# Substitutions in a minibinder against a TfoX N-terminal domain-containing protein

The target is a TfoX N-terminal domain-containing protein from Actinomycetes.

Target sequence: MTAEHDLLVERVRAALAGRDVREVRMFGGLAFMVGGALAVSVGGDGGLLVRIDPARRDELLARPGARPAAMKYGRLMGEGWVQVGPEGLATDADLRSWLDVGESARPA

Starting binder: SPEEILERAERRDAIKGLKKALKAAKKRGDKEQARILRRAIRKLKAGEDLKEVVKEVVRNKAKLLRDRGIYPPEDEIRDMLLRMIDRYP

Here is the predicted structure of the unmutated complex.
């Protein structure tokens, strides 16, 4: 895991302190289950993958650093996911906002 | 055909990604994840269908998590697996 991954994990842990959280290794990333539902995952490269309500997708993709959760060969993860890079996580308030998004998203 | 070329590339990339995840699992001492990943790599190298191997990895991971009291939907597990294999930013 990269230093970027480790630093973001610690930021997420701090922001979720006191919540009902289970950390689950999902192959290469670290998923944060909040209240029994997946909210976000920290990728091996240090990005934040956020579960979203698809009805908010256009609004959320307009935020700094947000982009479709793309895969190789032109594939995308479903409309219920957004990838957030460092620009979208610059402050702890930015991170908190994205965690709130992931925590409030409906299960797919 | 273009489709056969794409499928071979996807298989090769999947094997590479699974090997990375296996190395990380072994470093962490995660024996159950390592077992799941080794089996998947072996099946892909033997020519088994990628979609079916992915379904099996997802099912086995879901069972492992259920045994620990953790119940993410299988489609979320699948999404995380495919993301790791493809390594998108």
């Amino acid at each position: 895991m990269t230093a970027e991954h480790d630093l973001l994990v610690e930021r997420v842990r701090a922001a979720l302190a006191g919540r009902d959280v289970r950390e689950v290794r999902m192959f290469g990333g670290l998923a944060f289950m909040v209240g029994g539902a997946l909210a976000v995952s920290v990728g091996g490269d240090g990005g934040l993958l956020v579960r979203i309500d698809p009805a908010r997708r256009d609004e959320l993709l307009a935020r700094p650093g947000a982009r479709p959760a793309a895969m190789k060969y032109g594939r995308l993860m479903g409309e219920g996911w957004v990838q957030v890079g460092p620009e979208g996580l610059a402050t702890d308030a930015d991170l908190r906002s994205w965690l709130d998004v992931g925590e409030s998203a409906r299960p797919a | 055909s273009p489709e056969e070329i794409l499928e071979r590339a996807e298989r090769r990339d999947a094997i590479k990604g699974l090997k990375k995840a296996l190395k990380a699992a072994k470093k962490r001492g995660d024996k159950e994840q390592a077992r799941i990943l080794r089996r998947a790599i072996r099946k892909l190298k033997a020519g088994e269908d990628l979609k079916e191997v992915v379904k099996e990895v997802v099912r086995n991971k879901a069972k492992l998590l259920r045994d620990r009291g953790i119940y993410p939907p299988e489609d979320e597990i699948r999404d995380m697996l495919l993301r790791m294999i493809d390594r998108y930013p």

All structures and outcomes here are computed rather than measured, with each effect derived by comparing predicted interfaces.

## L37F and I77Q

Binder Leu37, in helix 2, only grazes target Phe27, while Ile77 in helix 4 rests against it. When L37F and I77Q enter the binder, predicted affinity falls sharply, and the starting design is kept. The mutant cannot be placed reliably on the target. A polar glutamine beside the aromatic ring or crowding by the new phenylalanine could be responsible.

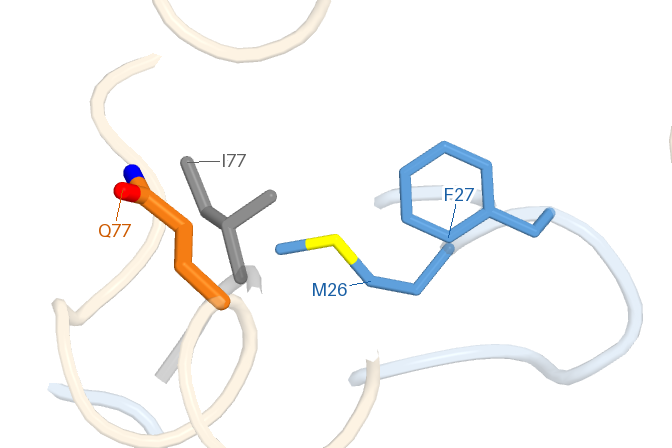
I77Q laid onto the earlier pose, with the old side chain gray, the new one orange and target Met26 and Phe27 blue. These views use one predicted model apiece and draw its polar contacts as dashes; only those that persist from model to model count as bonds in the text.

## P72I

Binder Pro72, in the loop before helix 4, touches target Met26 and Met33. With P72I, the binder is predicted to bind more tightly, and this mutant becomes the best design so far. Ile72 lies against target Val24 and Met33, and binder Ile77 gains contact with target Met26. The branched hydrophobic side chain probably covers these nonpolar strand residues better than proline does.

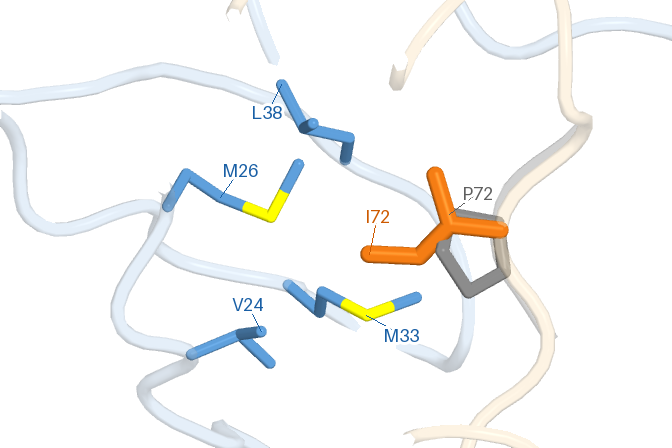
P72I beside target Val24, Met26, Met33 and Leu38.

## E10D

Consider E10D, which shortens a helix 1 glutamate lying against target Tyr73. Relative to the best design so far, predicted affinity is essentially unchanged, and Glu10 stays. Asp10 makes a backbone hydrogen bond to target Tyr73, while binder Asp13 loses its hydrogen bond to that residue, so gains and losses may cancel.

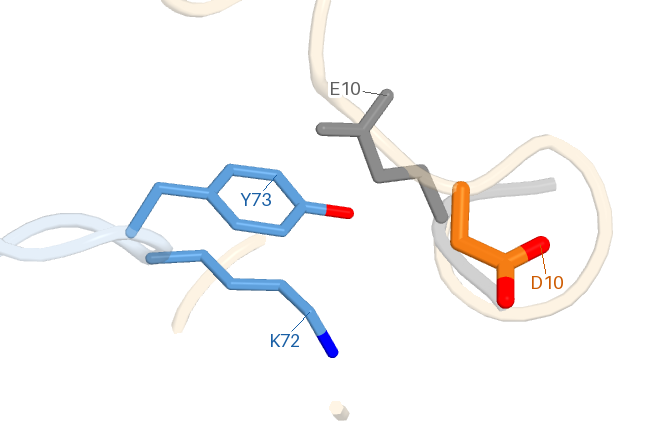
E10D with target Lys72 and Tyr73.

## L82K and R83K

In helix 4, binder Leu82 touches target Met71, while binder Arg83 contacts target Met77 and hydrogen-bonds to Gln83 and the Ala70 backbone. When L82K and R83K are introduced, modelled affinity holds, and neither is carried forward. The lysines preserve these contacts except those with target Gln83, suggesting that their long aliphatic stems are adequate replacements.

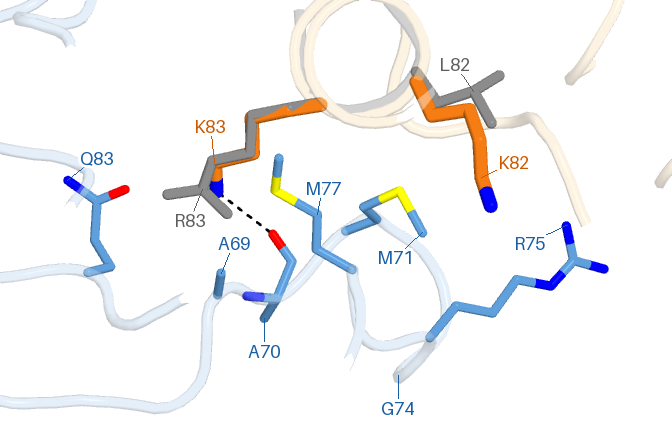
L82K and R83K near target Ala70, Met71, Met77 and Gln83.

## L81R

Binder Leu81, also in helix 4, sits against target Phe27. With L81R, the binder is expected to bind far less tightly, so leucine is retained. Arg81 still reaches the ring, and contact alone does not explain the loss. A likely cost is the burial of a charge among the hydrophobic side chains surrounding target Phe27.

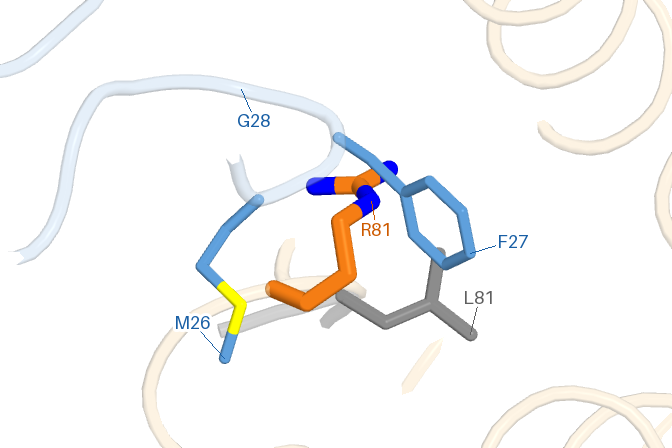
L81R beside target Met26, Phe27 and Gly28.

## A21L and M84I

Consider A21L and M84I, at a helix 1 alanine that skims target Phe27 and a helix 4 methionine that presses against it. Computed affinity is about level with the best design so far, which stands. Leu21 now meets the ring, while Ile84 shifts to target Gly28, so one position may supply what the other gives up.

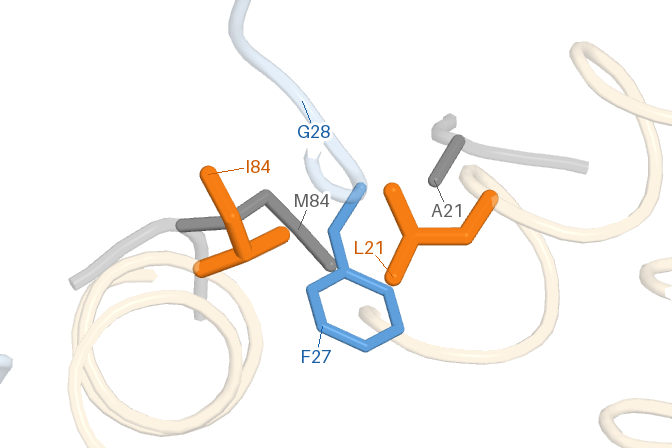
A21L and M84I with target Phe27 and Gly28.

## A21S and K61L

Binder Ala21 lies at the margin of target Phe27, and Lys61 in helix 3 touches that ring and hydrogen-bonds to the target Arg25 backbone. When A21S and K61L are made, predicted affinity holds, and the pair is set aside. Ser21 remains marginal, and Leu61 contacts target Met26 and Phe27. Binder Arg28 takes over bonding to the target Arg25 backbone, which may compensate.

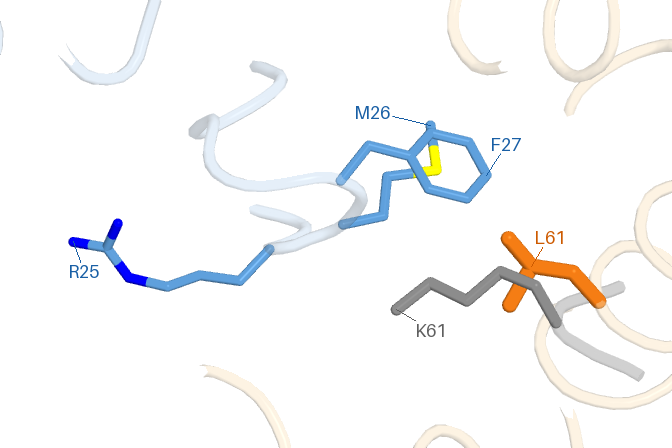
K61L near target Arg25, Met26 and Phe27.

## R28E and M80L

Binder Arg28, in helix 1, lies against the similarly charged target Arg25, and Met80 in helix 4 reaches target Met26, Leu38, Ser41, Leu49 and Trp81. With R28E and M80L, the binder is predicted to bind more tightly, and both are carried forward.

Glu28 keeps the contact with target Arg25, while Leu80 touches only target Met26 and Trp81. Relief of charge repulsion is a plausible reason, and the less flexible leucine may also help, but the two effects are not separated.

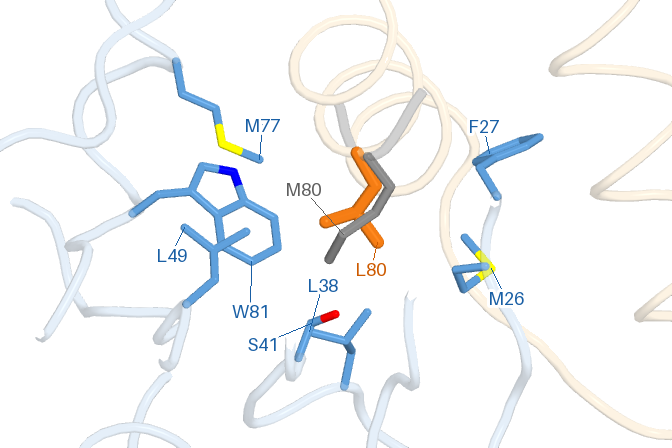
M80L among target Met26, Leu38, Ser41, Leu49 and Trp81.

## K27V, I72L and M84W

Consider K27V, I72L and M84W. Binder Lys27, in helix 1, has no consistent partner, binder Ile72 touches target Val24, Met33 and Leu38, and binder Met84 meets target Phe27. Modelled affinity is lowered relative to the best design so far, and the mutant is dropped.

Val27 stays out of the interface, Leu72 exchanges target Val24 for Met26, and Trp84 spans target Phe27 and Gly28. Binder Glu76 and Leu80 lose contact with target Trp81, hinting that the new shapes disturb the seating of helix 4.

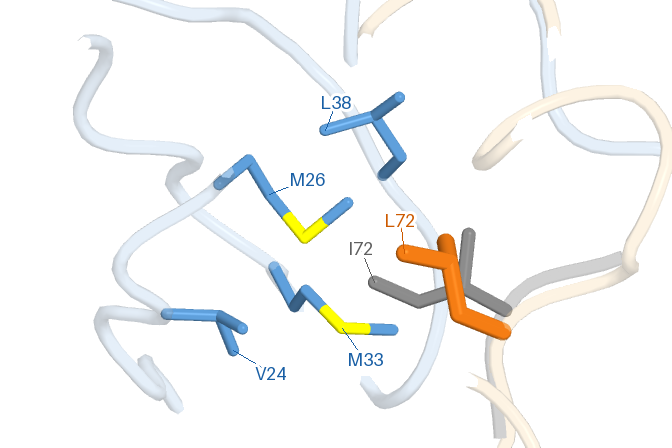
I72L beside target Val24, Met26, Met33 and Leu38.

## L81I and Y88R

Binder Leu81 adjoins target Phe27, and Tyr88 in the binder's terminal loop only brushes target Lys72. When L81I and Y88R are introduced, predicted affinity falls steeply, and neither is kept. Both positions retain their partners, but binder Ile77 loses target Phe27 and binder Glu28 loses target Arg25. Altered packing around the ring, or a new positive charge near target Lys72, could contribute.

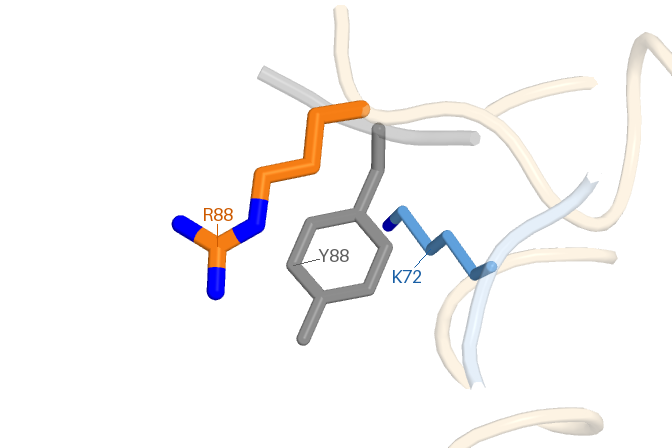
Y88R with target Lys72.

## E28N and D86N

Binder Glu28 touches target Arg25, while Asp86 in the terminal loop contacts target Met71 and forms a salt bridge with target Arg75. With E28N and D86N, the binder is expected to bind about as tightly, and the best design so far stands. Asn28 keeps its contact. Asn86 gives up the salt bridge but forms a main-chain hydrogen bond with target Lys72, perhaps an even trade.

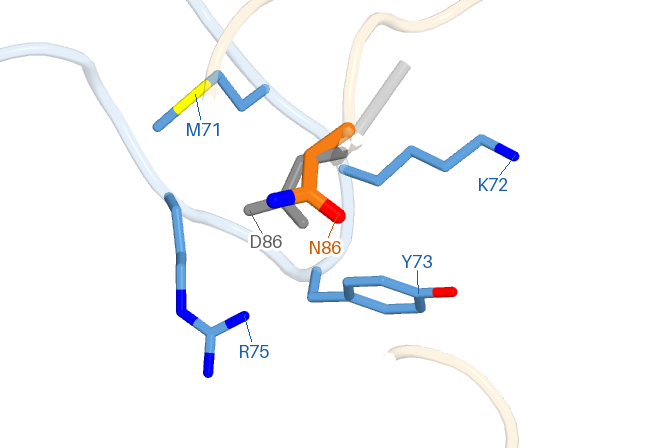
D86N near target Met71, Lys72, Tyr73 and Arg75.

## E10K, M84A and R87I

Consider E10K, M84A and R87I. Binder Glu10 lies against target Tyr73 and binder Met84 against target Phe27, while Arg87 in the terminal loop has no stable partner. Predicted affinity is raised, and this mutant becomes the best design so far.

Lys10 stays on target Tyr73, Ala84 largely withdraws from target Phe27, and Ile87 settles against target Lys72 and Tyr73. Binder Ala9 and Tyr88 also gain contacts on this target loop. Better nonpolar coverage of the loop may explain the gain, although no single substitution can be credited.

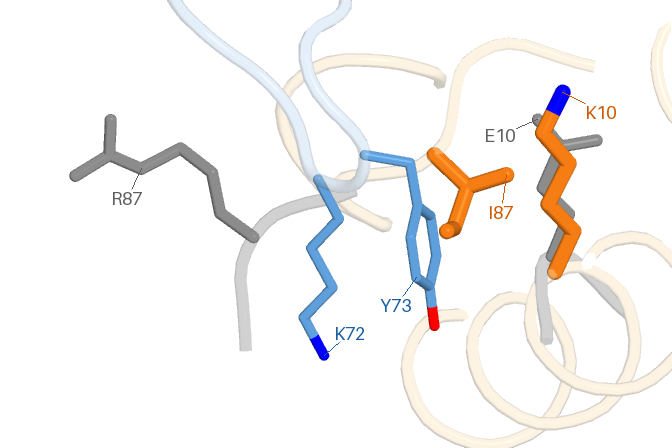
R87I and E10K beside target Lys72 and Tyr73, with the old binder laid onto the new pose.

## L81I

Binder Leu81 still rests against target Phe27. When L81I is made alone, computed affinity drops sharply, and leucine stays. Ile81 also touches the ring, so the contacts offer little explanation. Branching next to the backbone may fit this space, or the helix, poorly. Hydrophobicity alone appears insufficient here, and L81I could account for the earlier loss alongside Y88R.

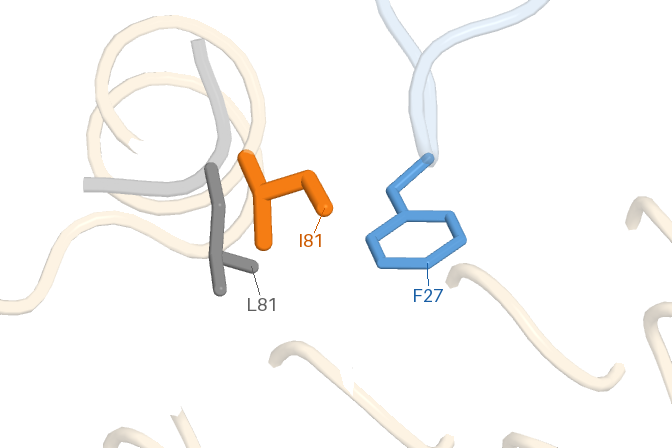
L81I with target Phe27.

## E28N

Binder Glu28 lies alongside target Arg25. With E28N alone, the binder is predicted to bind about as tightly, and glutamate is retained. Asn28 maintains the contact without a charge. This suggests that any benefit of R28E comes from removing the arginine more than from adding an acid.

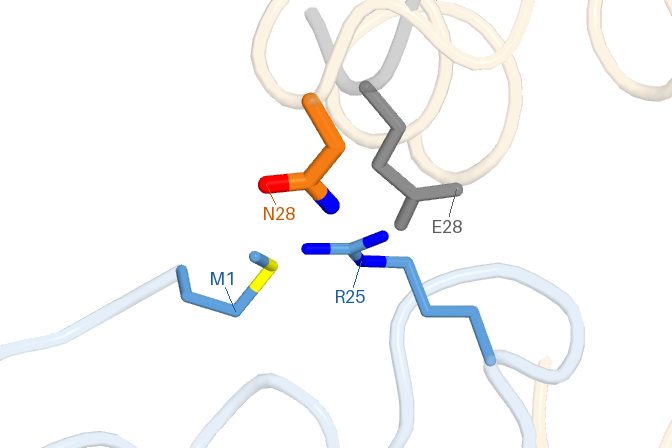
E28N near target Met1 and Arg25.

## A84Y, D86W and Y88E

Consider A84Y, D86W and Y88E. Binder Ala84 scarcely reaches target Phe27, binder Asp86 hydrogen-bonds to the target Lys72 backbone, and binder Tyr88 touches target Met71 and Arg75. Modelled affinity is greatly lowered, and none is adopted.

Tyr84 extends to target Gly28, Gly29 and Gly43 and hydrogen-bonds to target Ser41. Trp86 meets target Tyr73 but loses the backbone bonds, and Glu88 only grazes target Arg75. Binder Leu6 and Ala9 also leave target Tyr73, so the bulky rings may pry apart neighbouring contacts.

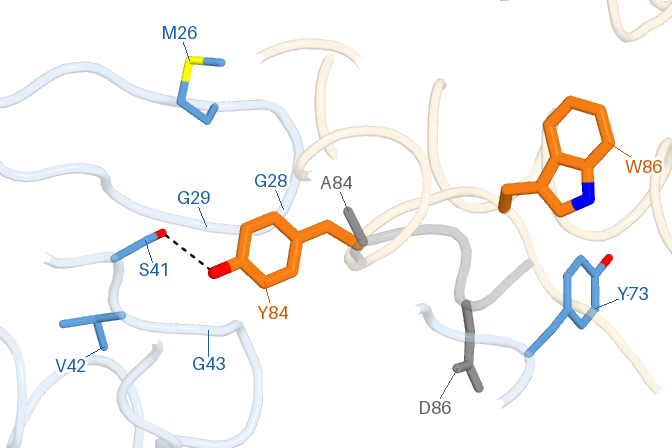
A84Y and D86W among target Gly28, Gly29, Ser41, Gly43 and Tyr73.

## Q33Y, R68V and D86E

Binder Gln33 in helix 2 and Arg68 in helix 3 lightly touch target Phe27 and Arg22, respectively, while binder Asp86 holds the target Lys72 backbone. When Q33Y, R68V and D86E are introduced, predicted affinity falls markedly, and the mutant is discarded.

Tyr33 contacts target Arg25 and Phe27, Val68 makes a backbone hydrogen bond to target Arg22, and Glu86 forms a salt bridge with target Arg75. However, Glu86 keeps only the main-chain bond with target Lys72, and binder Gly69, Ile72 and Glu76 lose contacts on the target's strands. These losses may outweigh the additions.

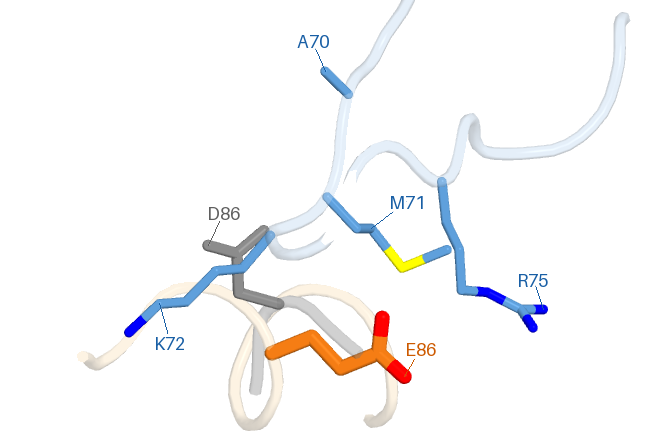
D86E beside target Ala70, Met71, Lys72 and Arg75.

## K10M

Binder Lys10 lies against target Tyr73. With K10M, the binder is expected to bind about as tightly, and lysine stays. Met10 touches both target Tyr73 and Arg75. Together with E10D, this suggests that the position tolerates varied length and charge.

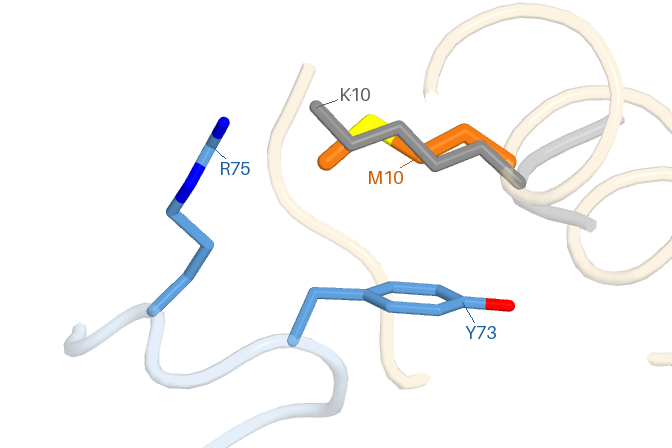
K10M with target Tyr73 and Arg75.

## A21S, E28N and D86N

Consider A21S, E28N and D86N, at binder positions that contact target Phe27, Arg25 and Lys72, respectively. Relative to the best design so far, predicted affinity is lowered, and none is kept.

Those contacts persist, and Ser21 adds a hydrogen bond to the target Phe27 backbone, leaving the decline unexplained. Each substitution has appeared in a neutral mutant, so small costs may accumulate or depend on the surrounding sequence.

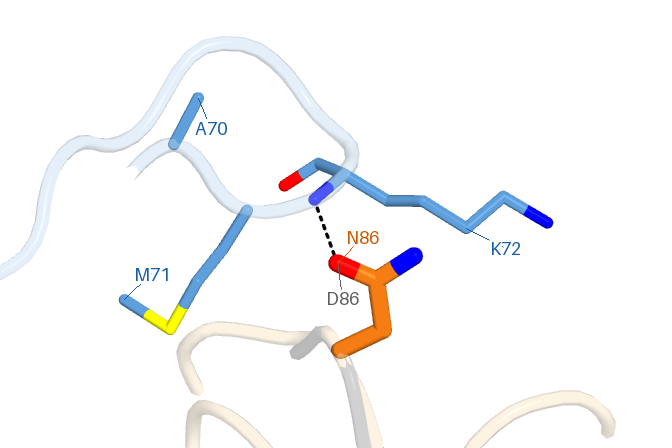
D86N near target Ala70, Met71 and Lys72.

## The design with E10K, R28E, P72I, M80L, M84A and R87I

The best design overall carries these six substitutions and is predicted to bind far more tightly than the start, with a confidently modelled interface.

Final binder: SPEEILERAKRRDAIKGLKKALKAAKKEGDKEQARILRRAIRKLKAGEDLKEVVKEVVRNKAKLLRDRGIYIPEDEIRDLLLRAIDIYP

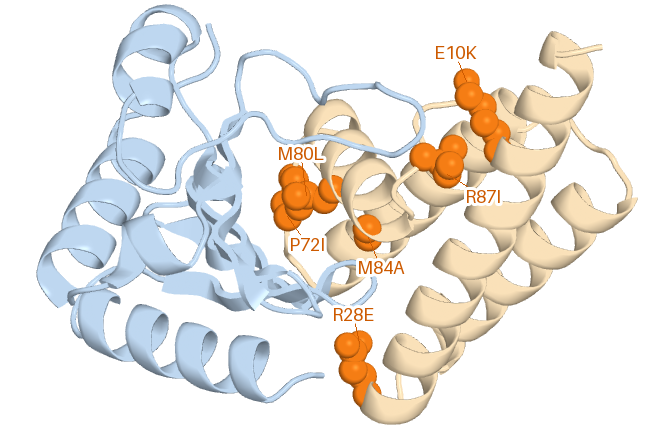
The final complex, with the target pale blue, the binder pale orange and side chains that differ from the start as orange spheres.

The predictions favor a hydrophobic enclosure for target Phe27, built from binder Ala21, Val57, Ile77, Leu81 and the stem of Lys61. Leucine at 81 is the clearest preference, since arginine and isoleucine each carry a large predicted penalty. On the target's strands, they favor isoleucine over proline at binder position 72, against target Val24 and Met33, and the best design places Leu80 against target Met26. Polar contacts flank this patch, pairing binder Glu76, Asp79 and Arg83 with target Arg51, Trp81 and Gln83.

Along the target loop from Met71 to Arg75, the favored arrangement has a short, backbone-bonding aspartate at binder position 86, followed by Ile87 and Tyr88, while helix 1 covers target Tyr73. An acidic or neutral residue at binder position 28 appears to suit target Arg25, and binder positions 10, 82 and 83 tolerate the replacements tried.

The predictions argue against charge or branching next to the backbone at binder position 81. Less certainly, because these changes occur only in combination, they also disfavor a polar residue at 77, a positive charge at 28, large aromatics at 84 and longer side chains at 86.